The starting design is a 64-residue minibinder whose three helices lie against the C-terminal part of a bacterial antitoxin. All structures and binding effects described here are computed, and none has been measured.

Target: MDIVTANQLKTKGISVIESKLADKKEIIISVRGKEKYVVMAIEQYNYLRECELDAALNETRADYQNNKFITESVEDHIKRITK

Starting design: MDEFFKVYEELLAKGIEGMDPAWKLLDALRKRAEKSPNNPDARENYRRAFELYMEAYEELAAQQ

Backbone model:
Amino acid sequence: MDIVTANQLKTKGISVIESKLADKKEIIISVRGKEKYVVMAIEQYNYLRECELDAALNETRADYQNNKFITESVEDHIKRITK
Amino acid sequence: MDEFFKVYEELLAKGIEGMDPAWKLLDALRKRAEKSPNNPDARENYRRAFELYMEAYEELAAQQ
């Protein structure tokens, strides 16, 4: 786990984050001894958002194949999703 | 993304039985767009998927 203290960030600037992210996907910012923030490159952030989409696709496909969906009238469906 | 839309459109083509699972995929695209405001593809994919959903809904509503 790579931790950068708030003081290191203040004194070294962005270069400390860039150097650590060259080897790691994520780093942790600690403030007064408490882990408080996660930093990652925007490319890694976007990748995680795509992973969430892939998970939703796989889950939905599996649920449909196992009949785990709500069958209802068109009107009732729209009422349920728009409340 | 090509596979996502393939599955999504197949669900929309199943009529009422596909509307709920298709809604779940549409909702996932909405959430991605919200979490990634600086990703232009996320907003466009949601817009396209919403358009397809409404077309399928209108077709089903017209059959009733």
């Amino acid at each position: 786990m790579d931790i950068v203290t708030a003081n290191q960030l203040k004194t070294k600037g962005i270069s400390v984050i860039e150097s650590k992210l060259a080897d790691k996907k994520e780093i942790i910012i600690s403030v007064r001894g408490k882990e408080k923030y996660v930093v990652m490159a925007i490319e890694q952030y976007n990748y995680l958002r795509e992973c969430e989409l892939d998970a939703a696709l796989n889950e939905t496909r599996a649920d449909y194949q196992n009949n785990k969906f709500i069958t209802e009238s068109v009107e009732d469906h729209i009422k349920r999703i728009t409340k | 993304m090509d596979e996502f839309f393939k599955v999504y459109e197949e669900l929309l083509a199943k009529g009422i039985e596909g509307m709920d699972p298709a809604w779940k995929l549409l909702d996932a695209l909405r959430k991605r767009a919200e979490k990634s405001p600086n990703n232009p593809d996320a907003r466009e994919n949601y817009r396209r998927a919403f358009e397809l959903y409404m077309e399928a809904y209108e077709e089903l509503a017209a059959q009733q």

Binder Phe4, Val7, Leu25 and Leu29 cover a helical stretch of the target around Leu53 and Leu57, while binder Leu11, Lys14 and Pro21 gather around target Tyr64. The binder's second and third helices also hold the target's following loop and last helix, from Ile70 to Ile81. All mutations are in the binder, and each candidate is compared with the baseline, the best design so far.

What happens with L11R+M19V?

Prediction: Binding is predicted to weaken greatly. Binder Leu11 and Met19 rest against target Tyr64 and His77, respectively, but the candidate has no reliable bound arrangement. Either the new charge or the shorter, branched valine could be responsible.

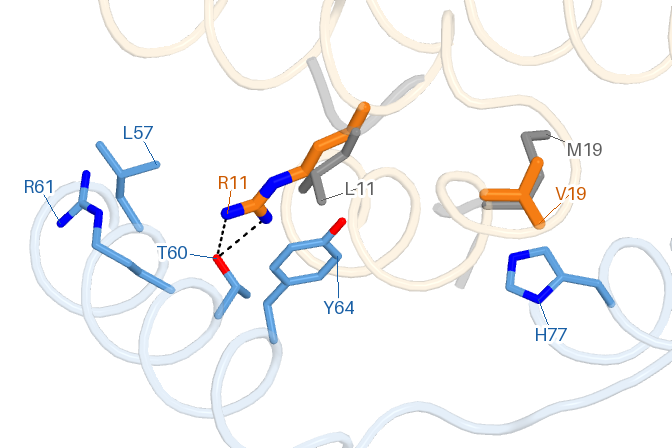
L11R+M19V near target Leu57, Thr60, Arg61, Tyr64 and His77, with old side chains gray, new ones orange and target residues blue. Here and below, any dashes link polar atoms that lie close in one sampled model; only those that persist from model to model count as bonds in the text.

How does K35N fare at the end of the second helix?

Prediction: Predicted affinity decreases. Asparagine keeps the backbone hydrogen bond to target Tyr45 and the packing against Arg49, but loses both the salt bridge to Glu52 and the like-charge pairing with Arg49. Its shorter reach may suit this site less well.

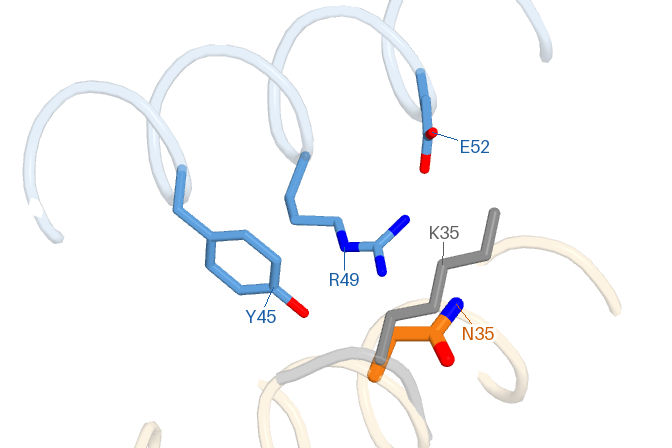
K35N beside target Tyr45, Arg49 and Glu52.

What about I16S+L25I, both in the second helix?

Prediction: The pair is expected to reduce affinity sharply. In the baseline, binder Ile16 touches target Glu72 and Val74, and binder Leu25 meets target Leu57 and Thr60. The candidate cannot be placed with confidence. Serine removes hydrophobic surface and isoleucine branches closer to the backbone, so either could disturb the fit.

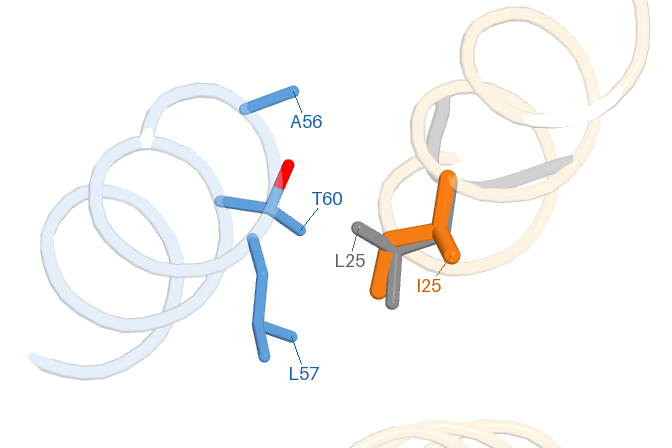
L25I beside target Ala56, Leu57 and Thr60.

What does L11Y do in the first helix?

Prediction: It is predicted to strengthen binding and joins the baseline. Leucine touches only target Tyr64, whereas tyrosine also reaches Thr60, and binder Val7 gains contact with target Arg61. The larger ring probably covers this helical surface more fully.

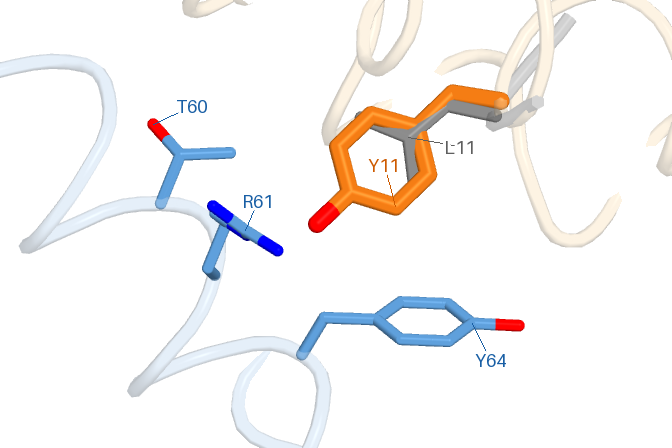
L11Y beside target Thr60, Arg61 and Tyr64.

How do two glutamates, P21E+K35E, affect the design?

Prediction: They are predicted to be severely damaging. Binder Pro21 lies against target Tyr64 and binder Lys35 pairs with target Glu52, but no dependable complex emerges after mutation. A charge beside the aromatic ring or repulsion from Glu52 might be the cause.

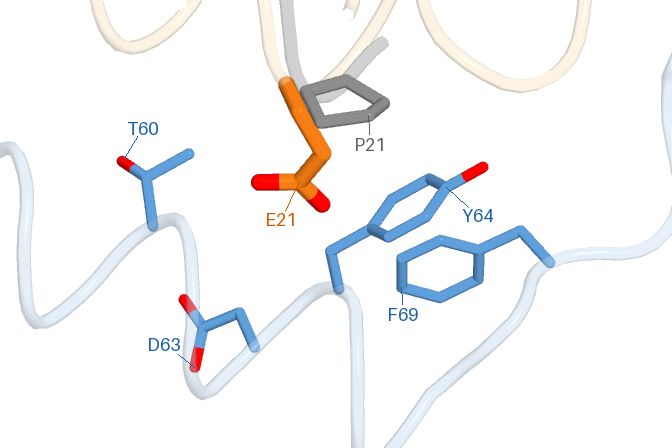
P21E beside target Thr60, Asp63, Tyr64 and Phe69.

What follows from K6R+P21L?

Prediction: Predicted affinity increases, and both mutations carry forward. Binder position 6 has no stable target contact with either side chain. Leu21 extends proline's contact with target Tyr64 to Thr60 and Phe69, suggesting a better-filled hydrophobic patch, though neither mutation is tested alone. Binder Tyr11 also trades its packing on target Tyr64 for hydrogen bonds to Thr60 and the Arg61 backbone. Binder Val7 and Ile16 let go of target Arg61 and Glu72, respectively.

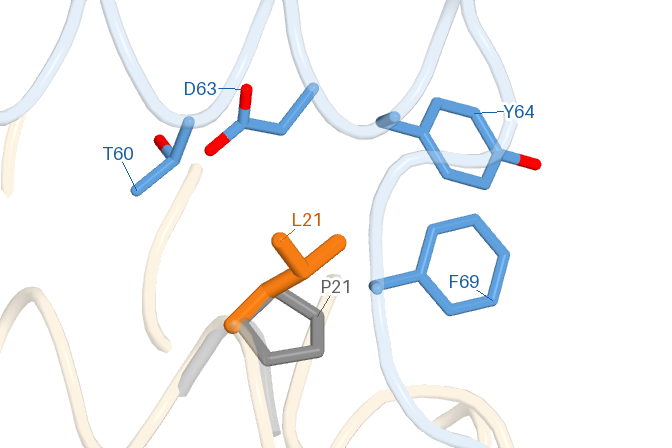
P21L beside target Thr60, Asp63, Tyr64 and Phe69.

What does a charge reversal in the third helix, R47E, do?

Prediction: It is expected to reduce affinity. Neither side chain holds a steady contact with the target. Elsewhere, binder Ile16 shifts from target Thr71 to Glu72 and Val74, and binder Lys24 meets target Thr60, but these changes do not explain the result.

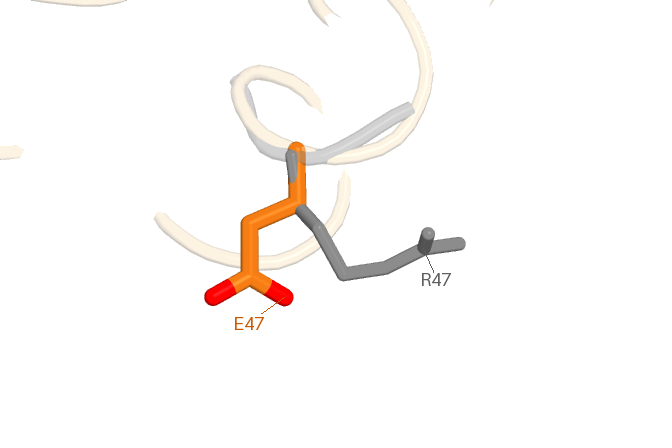
R47E, with no target residue close enough to draw.

How does I16R+W23Y+A56V compare?

Prediction: The trio is expected to enhance affinity and enters the baseline. Binder Ile16 leans on target Thr71, whereas arginine only brushes the stretch from Ile70 to Val74, an edge that may suit a polar side chain. Binder Tyr23 keeps tryptophan's contacts with target His77 and Ile81, position 56 stays off the interface, and binder Asp20 gains target Phe69. No single mutation can take the credit.

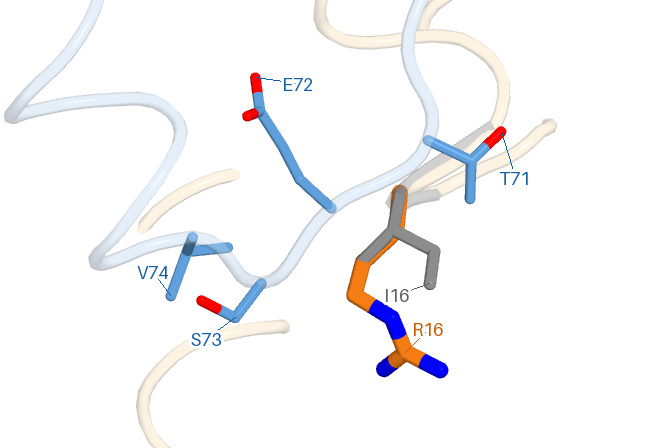
I16R beside target Thr71, Glu72, Ser73 and Val74.

What happens with S36Y, in the loop after the second helix?

Prediction: Predicted affinity decreases steeply. Serine only grazes the target, while tyrosine packs against and hydrogen-bonds to target Arg49 and Glu52. However, binder Phe4 loses target Leu57, binder Arg32 loses its salt bridge to target Glu50, and binder Lys35 loses its backbone bond to target Tyr45. Making room for the ring appears to displace more valuable contacts.

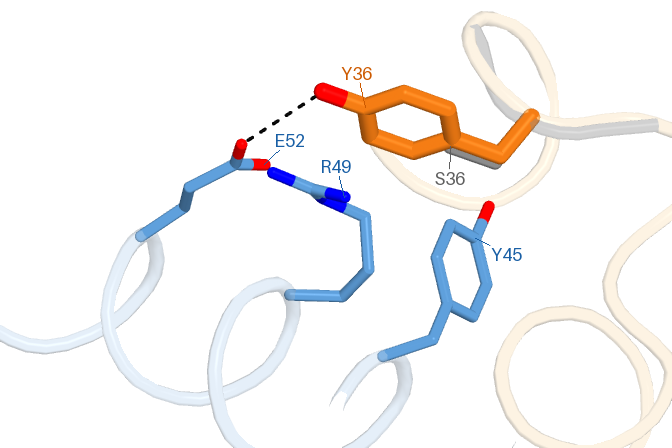
S36Y beside target Tyr45, Arg49 and Glu52, with the old binder laid onto the new pose.

What about F4K+Y23E, which swaps two rings for charges?

Prediction: The pair is predicted to weaken binding greatly. Binder Phe4 covers target Leu53 and Leu57; lysine gives up Leu57 and forms salt bridges to Glu50 and Asp54. Binder Glu23 keeps target Ile81 and pairs with Arg80, but loses His77 and approaches the like-charged Glu72. Binder Glu3 also loses its bridge to target Arg61. The new charge pairs apparently cannot replace the lost packing.

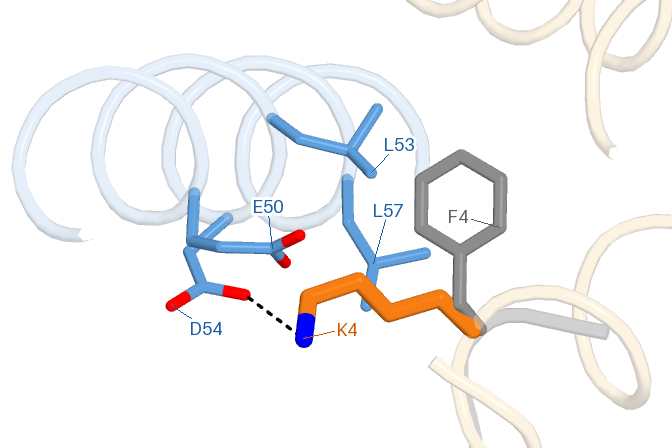
F4K beside target Glu50, Leu53, Asp54 and Leu57.

How does D20Y fare in the second helix?

Prediction: It is predicted to be highly damaging. Aspartate packs against target Phe69 and Ile70, hydrogen-bonds to the Ile70 backbone and forms a salt bridge with Arg80. Tyrosine retains only the Ile70 packing, and binder Phe4 and Tyr11 lose contacts too. A small acidic group seems well suited to tying the target's loop to its last helix.

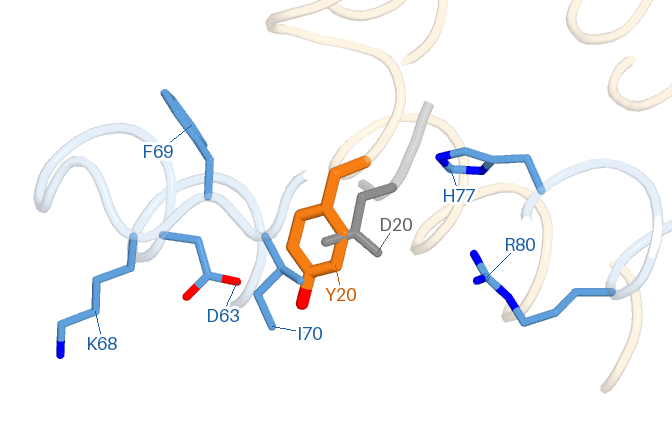
D20Y beside target Phe69, Ile70, His77 and Arg80.

What is the effect of K35Q+N38F?

Prediction: The pair is predicted to be tolerated, with no clear gain, so the baseline stays. Glutamine preserves the contacts with target Tyr45 and Arg49 but drops the Glu52 salt bridge, which suggests that bridge is dispensable here. Binder loop position 38 has no lasting target contact before or after.

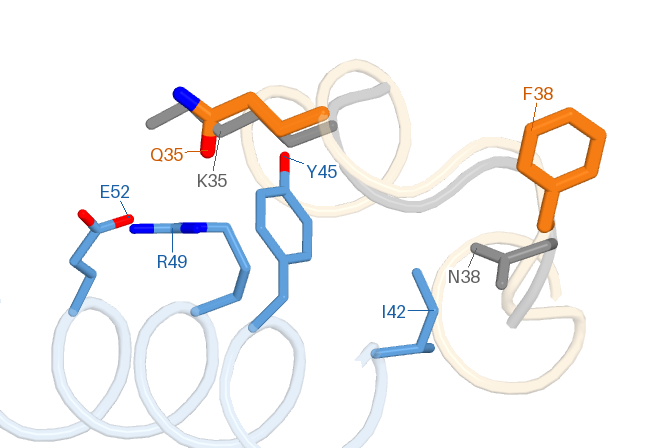
K35Q+N38F with target Ile42, Tyr45, Arg49 and Glu52.

And M19E+N38D?

Prediction: Predicted affinity falls sharply. Binder Met19 rests on target His77 and binder Asn38 is off the interface, but the candidate yields no trustworthy complex. Losing methionine's flexible, nonpolar chain is a plausible cause, although position 19 is never changed alone.

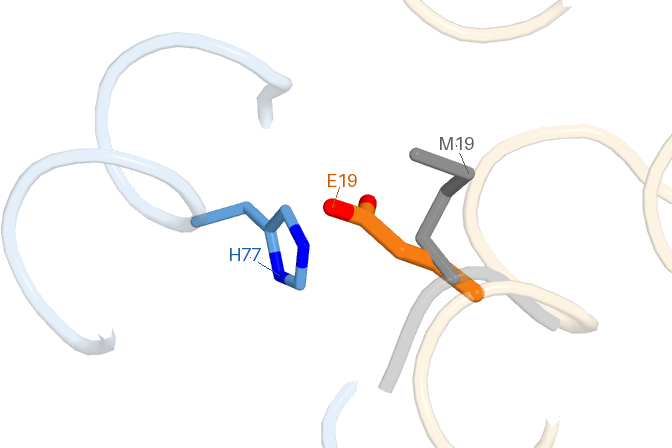
M19E beside target His77, with the variant laid onto the earlier design's pose.

What happens when R16I+Y23W restores two starting residues?

Prediction: The reversal is expected to reduce affinity greatly. Binder Arg16 skims the target's loop and Tyr23 lies on target His77 and Ile81; without them, the binder's placement becomes uncertain. Since Val56 remains, A56V alone does not appear to explain the earlier gain, but positions 16 and 23 cannot be separated.

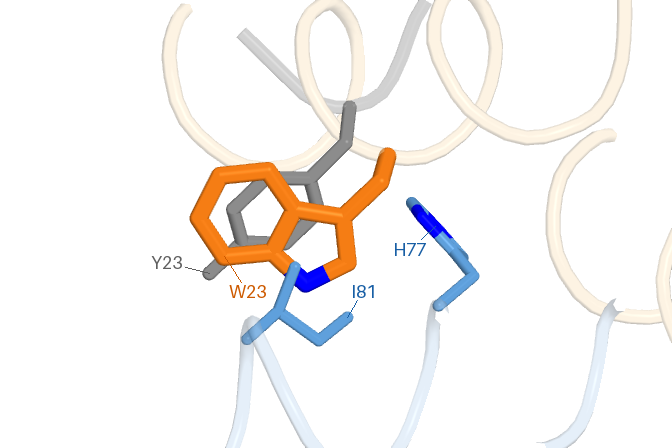
Y23W beside target His77 and Ile81, with the variant laid onto the earlier design's pose.

What does Y53A do in the third helix?

Prediction: It is predicted to weaken binding. Tyrosine's hydrogen bond to target His77 disappears, and alanine scarcely reaches Ile81. Target Val74 loses binder Tyr57 while gaining binder Arg16 and Met19, a rearrangement that apparently fails to compensate.

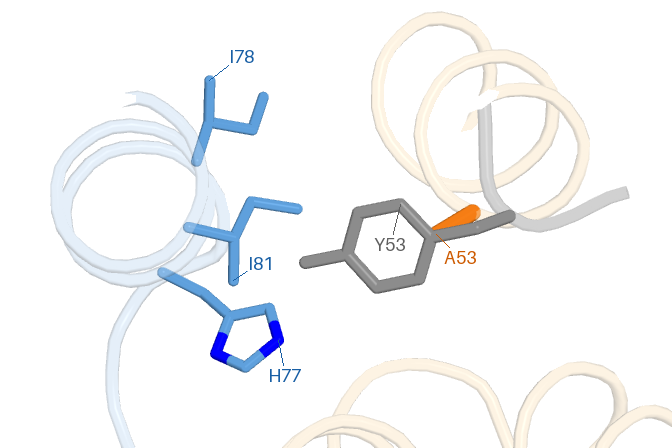
Y53A beside target His77, Ile78 and Ile81.

How does Y53F+L60F fare in the same helix?

Prediction: Predicted affinity decreases greatly. Binder Phe53 packs against target His77 and Ile81 but lacks the hydroxyl for the hydrogen bond. Binder Phe60 touches target Val74 as leucine does, and binder Asp20 loses target Phe69. The missing hydroxyl may contribute, but alanine's milder result suggests that ring placement or bulk at position 60 also matters.

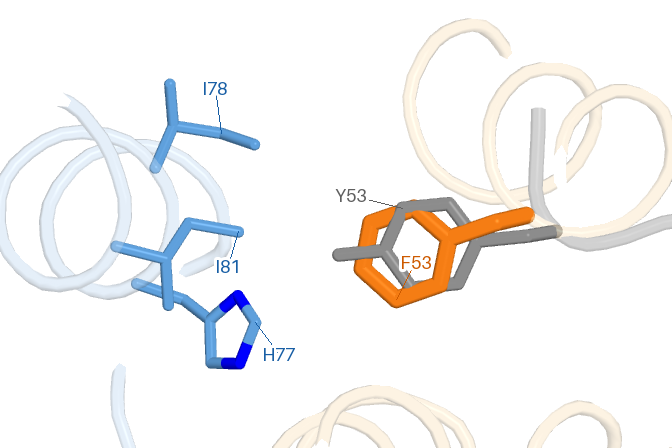
Y53F beside target His77, Ile78 and Ile81.

What about a larger ring in the first helix, F4W?

Prediction: Predicted affinity is essentially unchanged, and the baseline keeps Phe4. Tryptophan covers the same target Leu53 and Leu57 and adds a hydrogen bond to the Leu53 backbone. Covering those leucines seems to matter more than which ring does it.

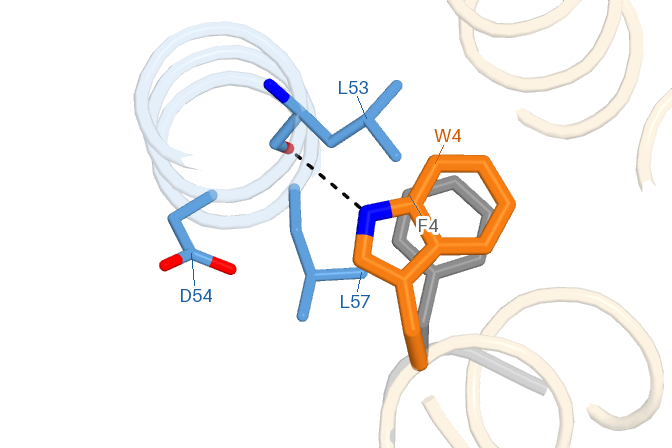
F4W beside target Leu53, Asp54 and Leu57.

The best design overall carries K6R+L11Y+I16R+P21L+W23Y+A56V. It is predicted to bind far more strongly than the start, with a confidently modelled interface.

Final design: MDEFFRVYEEYLAKGREGMDLAYKLLDALRKRAEKSPNNPDARENYRRAFELYMEVYEELAAQQ

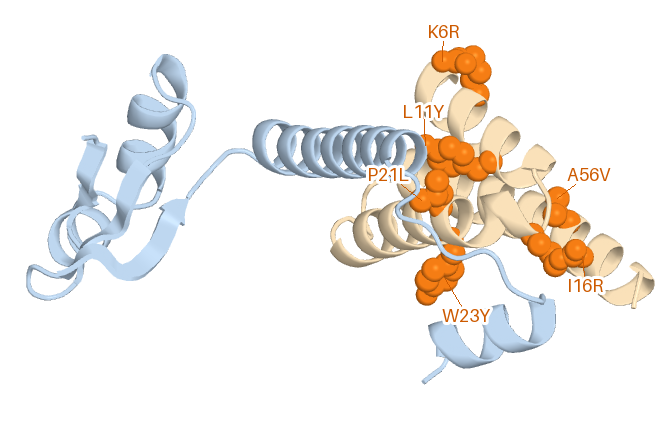
The final complex, with the target pale blue, the binder pale orange and side chains that differ from the start as orange spheres.

Against this target, the predictions favor hydrophobic coverage secured by a few well-placed polar groups. On the binder, that means an aromatic ring at position 4 over target Leu53 and Leu57, tyrosine at 11 beside target Thr60, and probably leucine at 21 against target Tyr64 and Phe69. Binder Asp20 is favored for linking target Ile70 and Arg80, and binder Tyr53 for its hydrogen bond to target His77. Binder Arg16, Met19 and Tyr23 are also favored, though only on evidence from combined mutations.

The predictions argue against putting charges at the binder's packing positions 4, 11, 19, 21 and 23, again judging from combinations. They also disfavor a bulky ring at 20 or 36, asparagine at 35 and glutamate at 47. Extra hydrogen bonds and salt bridges are not expected to help when they come at the cost of the main contacts along the target's helix.